The target was ribosomal protein S18-alanine N-acetyltransferase from Terriglobus: MIVRPASAADTDDVLAMIRAVPDLPQWGREALAVTTFGVRSAGAPVRRLLVAEDGGKLAGFVQFVVLLDEAELEGMAVQRACRGQGVGRLLLQHAVEIVRADGATRFHLEVRRSNEAALQLYRSAGFVEVGARRSYYAQPVEDALLLQLSLAKNG

The starting antibody Fv, numbered sequentially along each chain, was: VH: EVQLQQSGAELVRPGSSVKISCKGSGYTFTDYAINWVKQRPGQGLEWIGQIDPENGETNYNGKFKGKATLTADKSSSTAYMQLSSLTSEDSAVYFCASLRYSPKYTLDFWGQGTSVTVSS VL: DIVLTQSPASLTVSLGQRATISCRASESLGGPFLQLFHWYQQKPGQPPKLLIYRASILESGIPARFSGSGSRTDFTLTINPVEADDVATYYCQQGNYLPLTFGGGTKLEIK

The two are predicted to dock like this:
Amino acid sequence: MIVRPASAADTDDVLAMIRAVPDLPQWGREALAVTTFGVRSAGAPVRRLLVAEDGGKLAGFVQFVVLLDEAELEGMAVQRACRGQGVGRLLLQHAVEIVRADGATRFHLEVRRSNEAALQLYRSAGFVEVGARRSYYAQPVEDALLLQLSLAKNG
Amino acid sequence: EVQLQQSGAELVRPGSSVKISCKGSGYTFTDYAINWVKQRPGQGLEWIGQIDPENGETNYNGKFKGKATLTADKSSSTAYMQLSSLTSEDSAVYFCASLRYSPKYTLDFWGQGTSVTVSS
Amino acid sequence: DIVLTQSPASLTVSLGQRATISCRASESLGGPFLQLFHWYQQKPGQPPKLLIYRASILESGIPARFSGSGSRTDFTLTINPVEADDVATYYCQQGNYLPLTFGGGTKLEIK
């Protein structure tokens, strides 16, 4: 199992995973292309897209953004056939390492309140609840929990 | 007290070039990116590009690559935009705006605008 | 490029009523923390003026009758109650993706 930056060849597989999880932002091809091939600019958000692969087959992805000292996990999914094998934890560990190296001191995310598996993963990584957003999700309507990980500055 | 003062109106001929300036005062000029925005009469706002005045790094809207060239002189706290190969489509008001970083990340401070009129 | 579609293009309301302006992004903009989505007001002959930043935060000096809400692709500016000084054109803007883009504008008039 290898975690690496996405390439253009991964786009269709990542889109398929996004469409399979309605709670994720439903990005299109243009947004993913910017994430994969975007140009850095002063003070602009820097998005990164990582994929987990095993023998050329994608097992999952994570997309996150860094803006100066803040970062946010925008989406993460693991292929149903690959769940329960630590793929989500591996993706999250790599994302944390990268956002710390990019200079972030806070890493944020949101998650459906009833998503116990995701909450267990995030809490085990040190994320703590800092708020909620009422009626954030649909089908069914449900609140999001807002979670934050505090990071030590990596020099 | 923060001000972005732009150069005056320009009346220019098709095919020529124009360079307009944006002088910042009341803040540390190199701490904020300078953005340029086009507005044709009775029309909406269109982002042209941005420049980091500390290191000169630029990003352009693809529509304006080859049309606009952004530069900055940090010693005079002045940013510049040059428009080349002018046509009537370039007749507009051009704004500079300072991109405020943390915590807002917004176009906080705007110049008064510079009118460019391209006529034969 | 991220297209921001504002609706309505023009809006006429009575003094003291509620005005609601919508902006829809062609792609999801950041999560609830780093959502670089902003609202500006522009009066004729003036540059745009920041009203709301990061979807919901009121800029200093802007009256509390202005508010913003929304996430991902759907955003709303609300003016309640509308006052005479609010006659202007309103623009949404996103900073999550380059190029930066603006909505087409909504002209507010009072009946």

All structures and outcomes here were computed, not measured.

## Step 1

Light-chain S28T, F33Y and L36T, all in CDR-L1, were modeled together and appeared to impair binding. T28 extended its packing from target P25 to Q26 and W27, and Y33 kept phenylalanine's contacts with target E72, H108 and L146. The smaller, more polar T36 lost target L67 and only grazed P45, a plausible cost. The starting design remained the current lead.

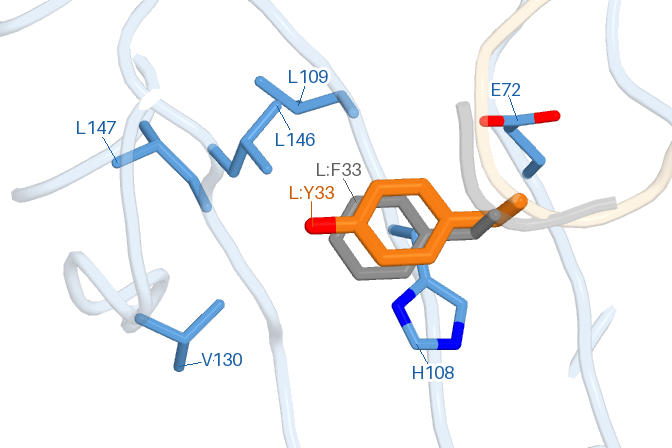
Light-chain F33Y is shown near target E72, H108 and L146, with the old side chain gray, the new one orange and target residues blue. The close-ups each come from a single predicted structure, whose polar contacts are dashed; some don't hold up in repeat predictions, and the text doesn't count them.

## Step 2

Heavy-chain Y105S with light-chain S28K, G31A and L34P was predicted to fall far behind the current lead. No reliable pose emerged. Y105, in CDR-H3, had rested on target L67 and L68. L34 had packed against target V65, L67 and E70 through E72, and hydrogen-bonded to E72 through its backbone. Proline lacks an amide hydrogen, so it may have broken that bond.

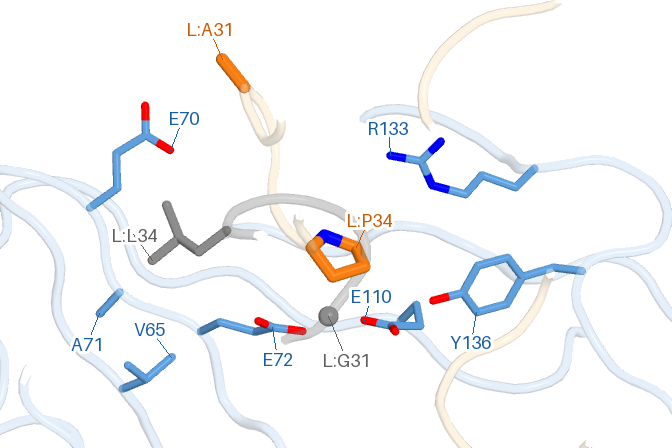
Light-chain L34P and G31A are shown near target V65, E72 and E110.

## Step 3

The variant with heavy-chain Y101V and light-chain P32Y and Y97H was predicted to bind worse. In CDR-H3, V101 gave up tyrosine's packing on target A42 and G43. Y32 traded packing on target E110 for R133 and added a backbone hydrogen bond to E72. In CDR-L3, H97 hydrogen-bonded to target R47 but lost V34. Heavy-chain Y105 also left target L67, so lost packing may have outweighed the polar gains.

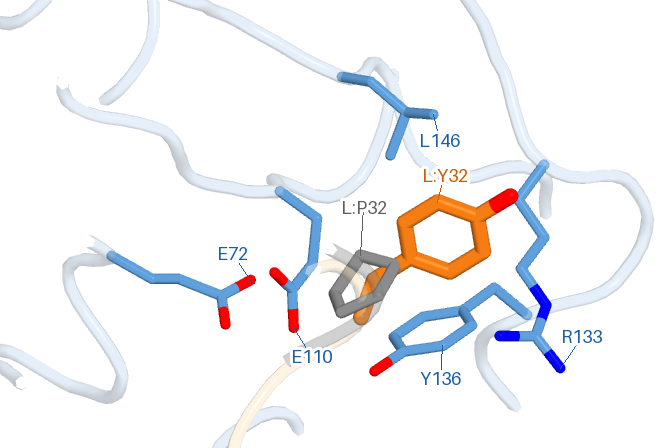
Light-chain P32Y is shown near target E72, R133 and L146.

## Step 4

With heavy-chain Y105R and light-chain S28D, P32K and Y97L, predicted recognition was much poorer. The complex could not be modeled with confidence, leaving the cause uncertain. Charges had replaced Y105 and P32, which previously packed against target leucines, and light-chain position 97 had lost its ring.

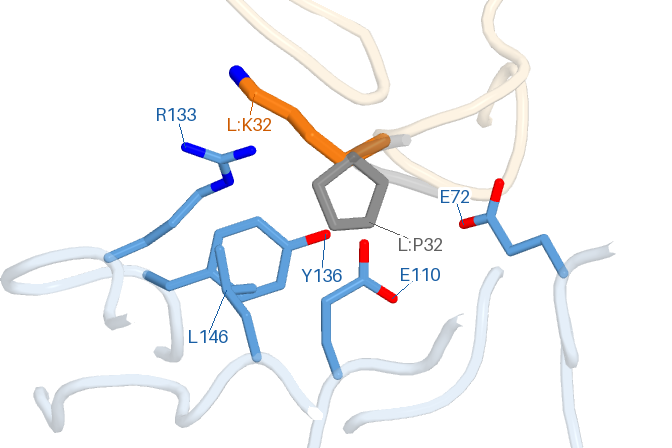
Light-chain P32K is shown near target E110, R133 and L146.

## Step 5

Checked in silico, light-chain G30E, G31L, F33D and Y97F looked like a major downgrade. No dependable pose was found. In the current lead, G30 lay near target E72 and E74, and F33 packed on E72. New carboxylates there could have been repelled, while leucine may have crowded the space around G31.

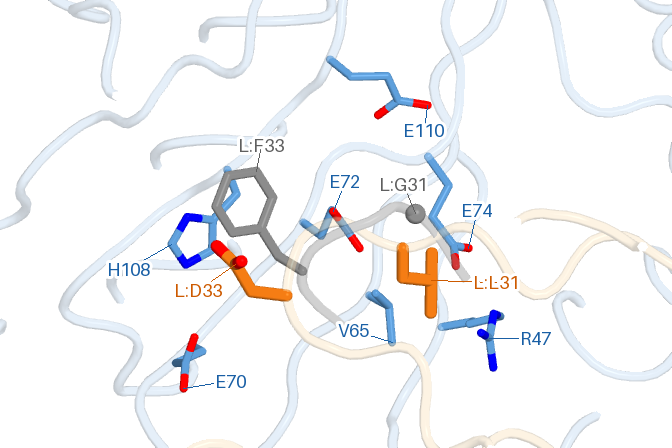
Light-chain F33D and G31L, laid onto the earlier design's pose, are shown near target E72, E74 and H108.

## Step 6

Heavy-chain Y101L with light-chain P32Y and F37M was predicted to improve binding. L101 only brushed the target, and CDR-L1 position 37 made no lasting contact before or after. Y32 packed on target R133 and L146, and its backbone now hydrogen-bonded to E110 as well as E72. Unlike proline, tyrosine can offer an amide hydrogen to these acids, though step 3 showed that P32Y did not guarantee a gain. This variant became the current lead.

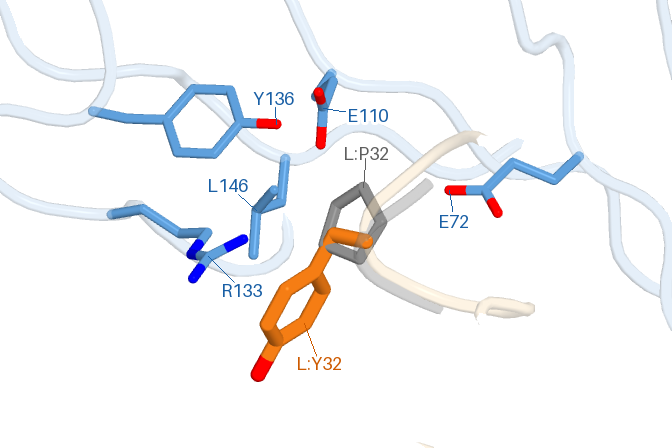
Light-chain P32Y is shown near target E72, E110 and R133.

## Step 7

Heavy-chain I34M with light-chain Y32P, L34I and Y97F was modeled next and appeared to enhance binding. Restoring proline removed position 32's hydrogen bonds and moved its packing to target E110 and Y136. Light-chain I34 kept leucine's contacts, F97 held target A31 and R47 but lost V34, and heavy-chain M34, in CDR-H1, had no stable contact. Light-chain S28 regained target P25 and formed a backbone hydrogen bond to W27. These mixed changes did not clearly explain the result. All the edits were carried forward.

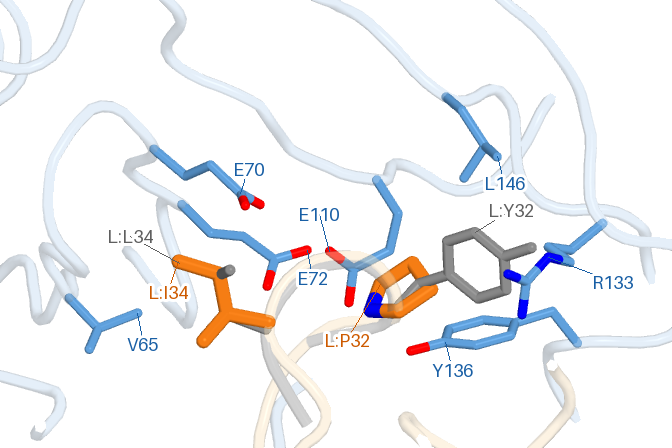
Light-chain L34I and Y32P are shown near target V65, E72 and Y136.

## Step 8

Heavy-chain E54K with light-chain P32Y and L100H was expected to come out ahead of the current lead. Y32 recovered its backbone bonds to target E72 and E110 and its packing on R133 and L146. K54, in CDR-H2, made no persistent contact, and H100, in CDR-L3, grazed target A44. Heavy-chain N59 and light-chain L98 gained packing on target S41, although light-chain N96 lost its bond to R47. No single edit could be credited, and the whole variant became the current lead.

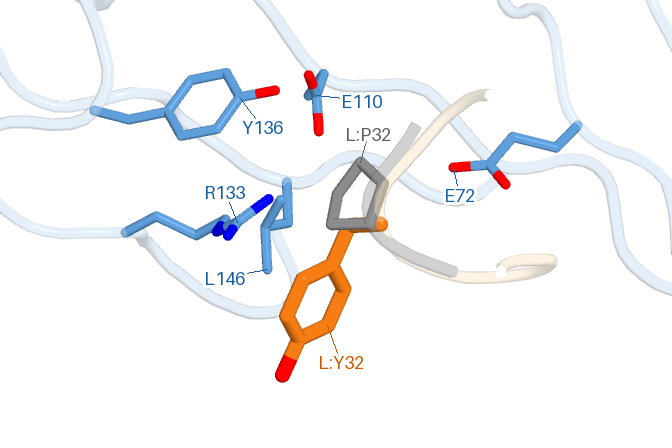
Light-chain P32Y is shown near target E72, E110 and L146.

## Step 9

The light-chain S28L, G95D and H100Y variant was expected to bind much worse. L28 kept target P25 but lost the backbone bond to W27, while D95 and Y100, in CDR-L3, made only glancing contact. The pose shifted, and heavy-chain Q50 and N59 lost bonds to target A42 and S41, respectively, suggesting that the damage reached across the interface.

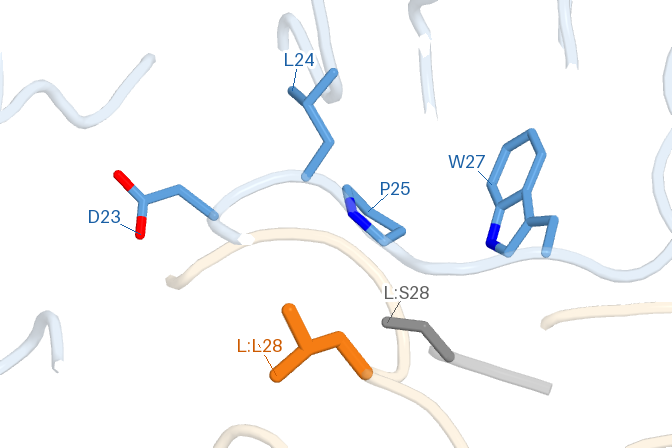
Light-chain S28L is shown near target P25 and W27.

## Step 10

With heavy-chain A33Y and light-chain F33L, R54H and F97Y, modeled recognition was far poorer. Heavy-chain Y33, in CDR-H1, gained packing on target A42 and G43, but Q50 lost its bonds to that loop. Light-chain Y97 regained target V34, whereas L33 stopped packing on E72 and L146. In CDR-L2, the shorter, mostly neutral H54 lost arginine's salt bridge to target E70. Any of these losses could have contributed.

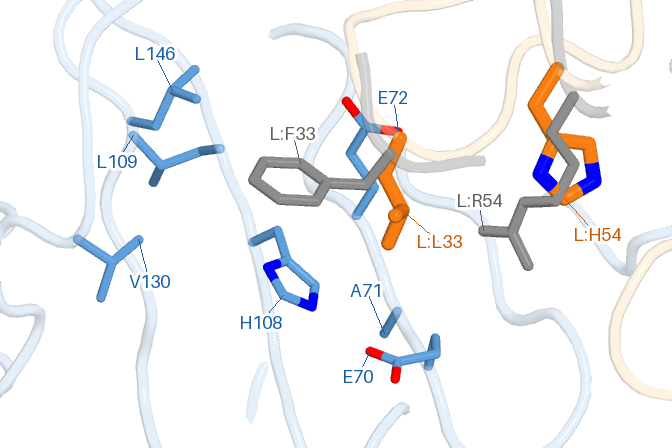
Light-chain F33L and R54H are shown near target E70, H108 and L146.

## Step 11

Heavy-chain Y105R with light-chain G31F and L98R looked, in silico, like a steep downgrade. R105 abandoned target G43, L67 and L68, a nonpolar patch ill suited to a charge. In CDR-L3, R98 exchanged packing on target S41 and A44 for a hydrogen bond to S41. F31 added packing on target P25, E72, E74 and E110, but covering acids with a nonpolar ring may have been costly.

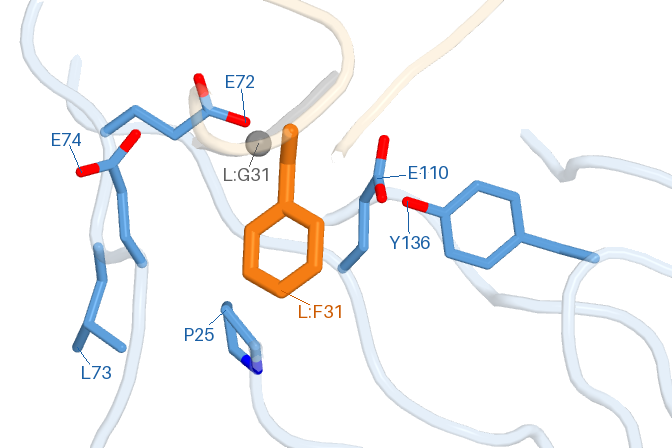
Light-chain G31F is shown near target P25, E74 and E110.

## Step 12

Heavy-chain Y105G with light-chain Y32P, F33R and I34L was predicted to weaken binding greatly. G105 had no side chain to cover the target's leucines, and P32 lost its backbone bonds. R33 hydrogen-bonded to target H108 but stopped packing on E72 and L146, while L34 lost P45, V65 and E70. The pose shifted. Because P32 and L34 had served in earlier leads, G105 and R33 seemed the likelier causes.

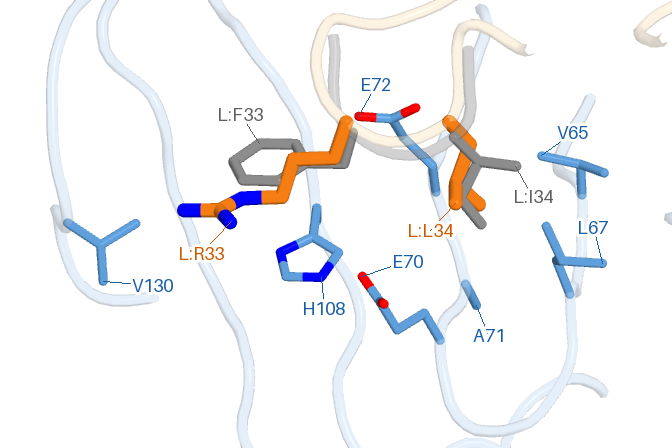
Light-chain I34L and F33R are shown near target V65, E72 and H108.

## Step 13

Heavy-chain Y105T with light-chain G31Y and F33N was modeled and appeared to impair binding severely. The shorter T105 kept target G43 and L67 but missed L68. N33 hydrogen-bonded to target H108 at the expense of packing on E72 and L146. Y31 reached target P25, R133 and Y136, while light-chain E27, S28 and R72 lost contacts, suggesting that the added bulk displaced its neighbors.

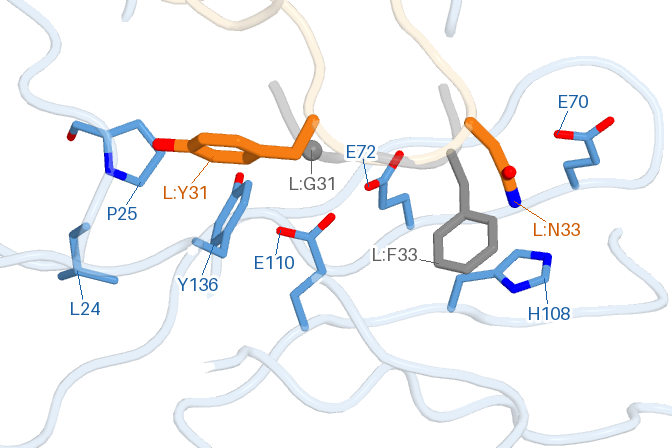
Light-chain G31Y and F33N are shown near target P25, H108 and Y136.

## Step 14

Heavy-chain L101F with light-chain S28R and G30V was predicted to finish well behind the current lead. F101 added packing on target A42, V30 pressed against E74, and R28 swapped the bond to W27 for one to D23's backbone. Light-chain E27 lost its packing on target G28 and its bond to A31, and I34 lost V65. Larger side chains may have unsettled CDR-L1.

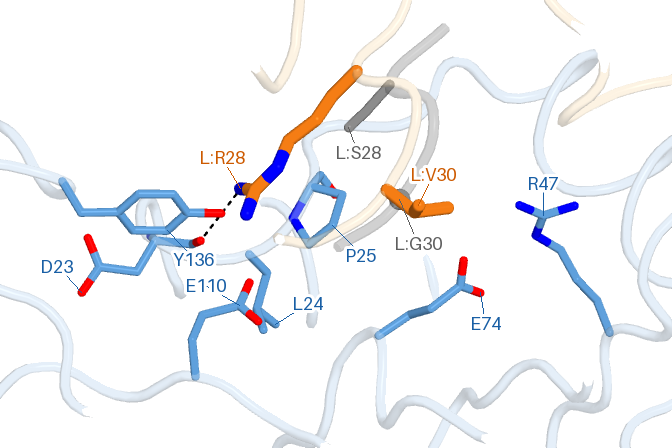
Light-chain S28R and G30V are shown near target D23, P25 and E74.

## What the predictions favored

The best design came from step 8 and had a confidently modeled interface: VH: EVQLQQSGAELVRPGSSVKISCKGSGYTFTDYAMNWVKQRPGQGLEWIGQIDPKNGETNYNGKFKGKATLTADKSSSTAYMQLSSLTSEDSAVYFCASLRLSPKYTLDFWGQGTSVTVSS VL: DIVLTQSPASLTVSLGQRATISCRASESLGGYFIQLMHWYQQKPGQPPKLLIYRASILESGIPARFSGSGSRTDFTLTINPVEADDVATYYCQQGNFLPHTFGGGTKLEIK

It carried heavy-chain I34M, E54K and Y101L and light-chain P32Y, L34I, F37M, Y97F and L100H, and was predicted to bind far better than the starting design.

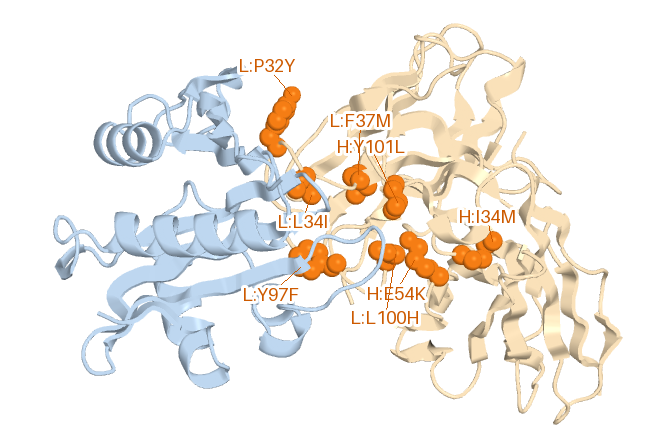
The final complex is shown with the target pale blue, the binder pale orange and side chains that differ from the start as orange spheres.

The predictions favored a CDR-L1 whose backbone at positions 32 to 34 hydrogen-bonded to target E72. They favored phenylalanine at 33 against target H108 and L146, and branched hydrophobic residues at 34 and 36 against L67. Tyrosine fitted position 32, although proline was tolerated. Elsewhere on the light chain, an aromatic residue at 97 lay on target A31 and R47, while R54 and framework R72 paired with target E70 and E110. On the heavy chain, Y105 covered target L67 and L68, and Q50 and N59 held the loop around S41.

Since edits always came in groups, the cautions are inferences. The models argued against replacing heavy-chain Y105 with small or charged residues, removing the ring at light-chain 33, or enlarging light-chain S28, G30 or G31. New contacts at those light-chain positions repeatedly failed to yield better predicted binding.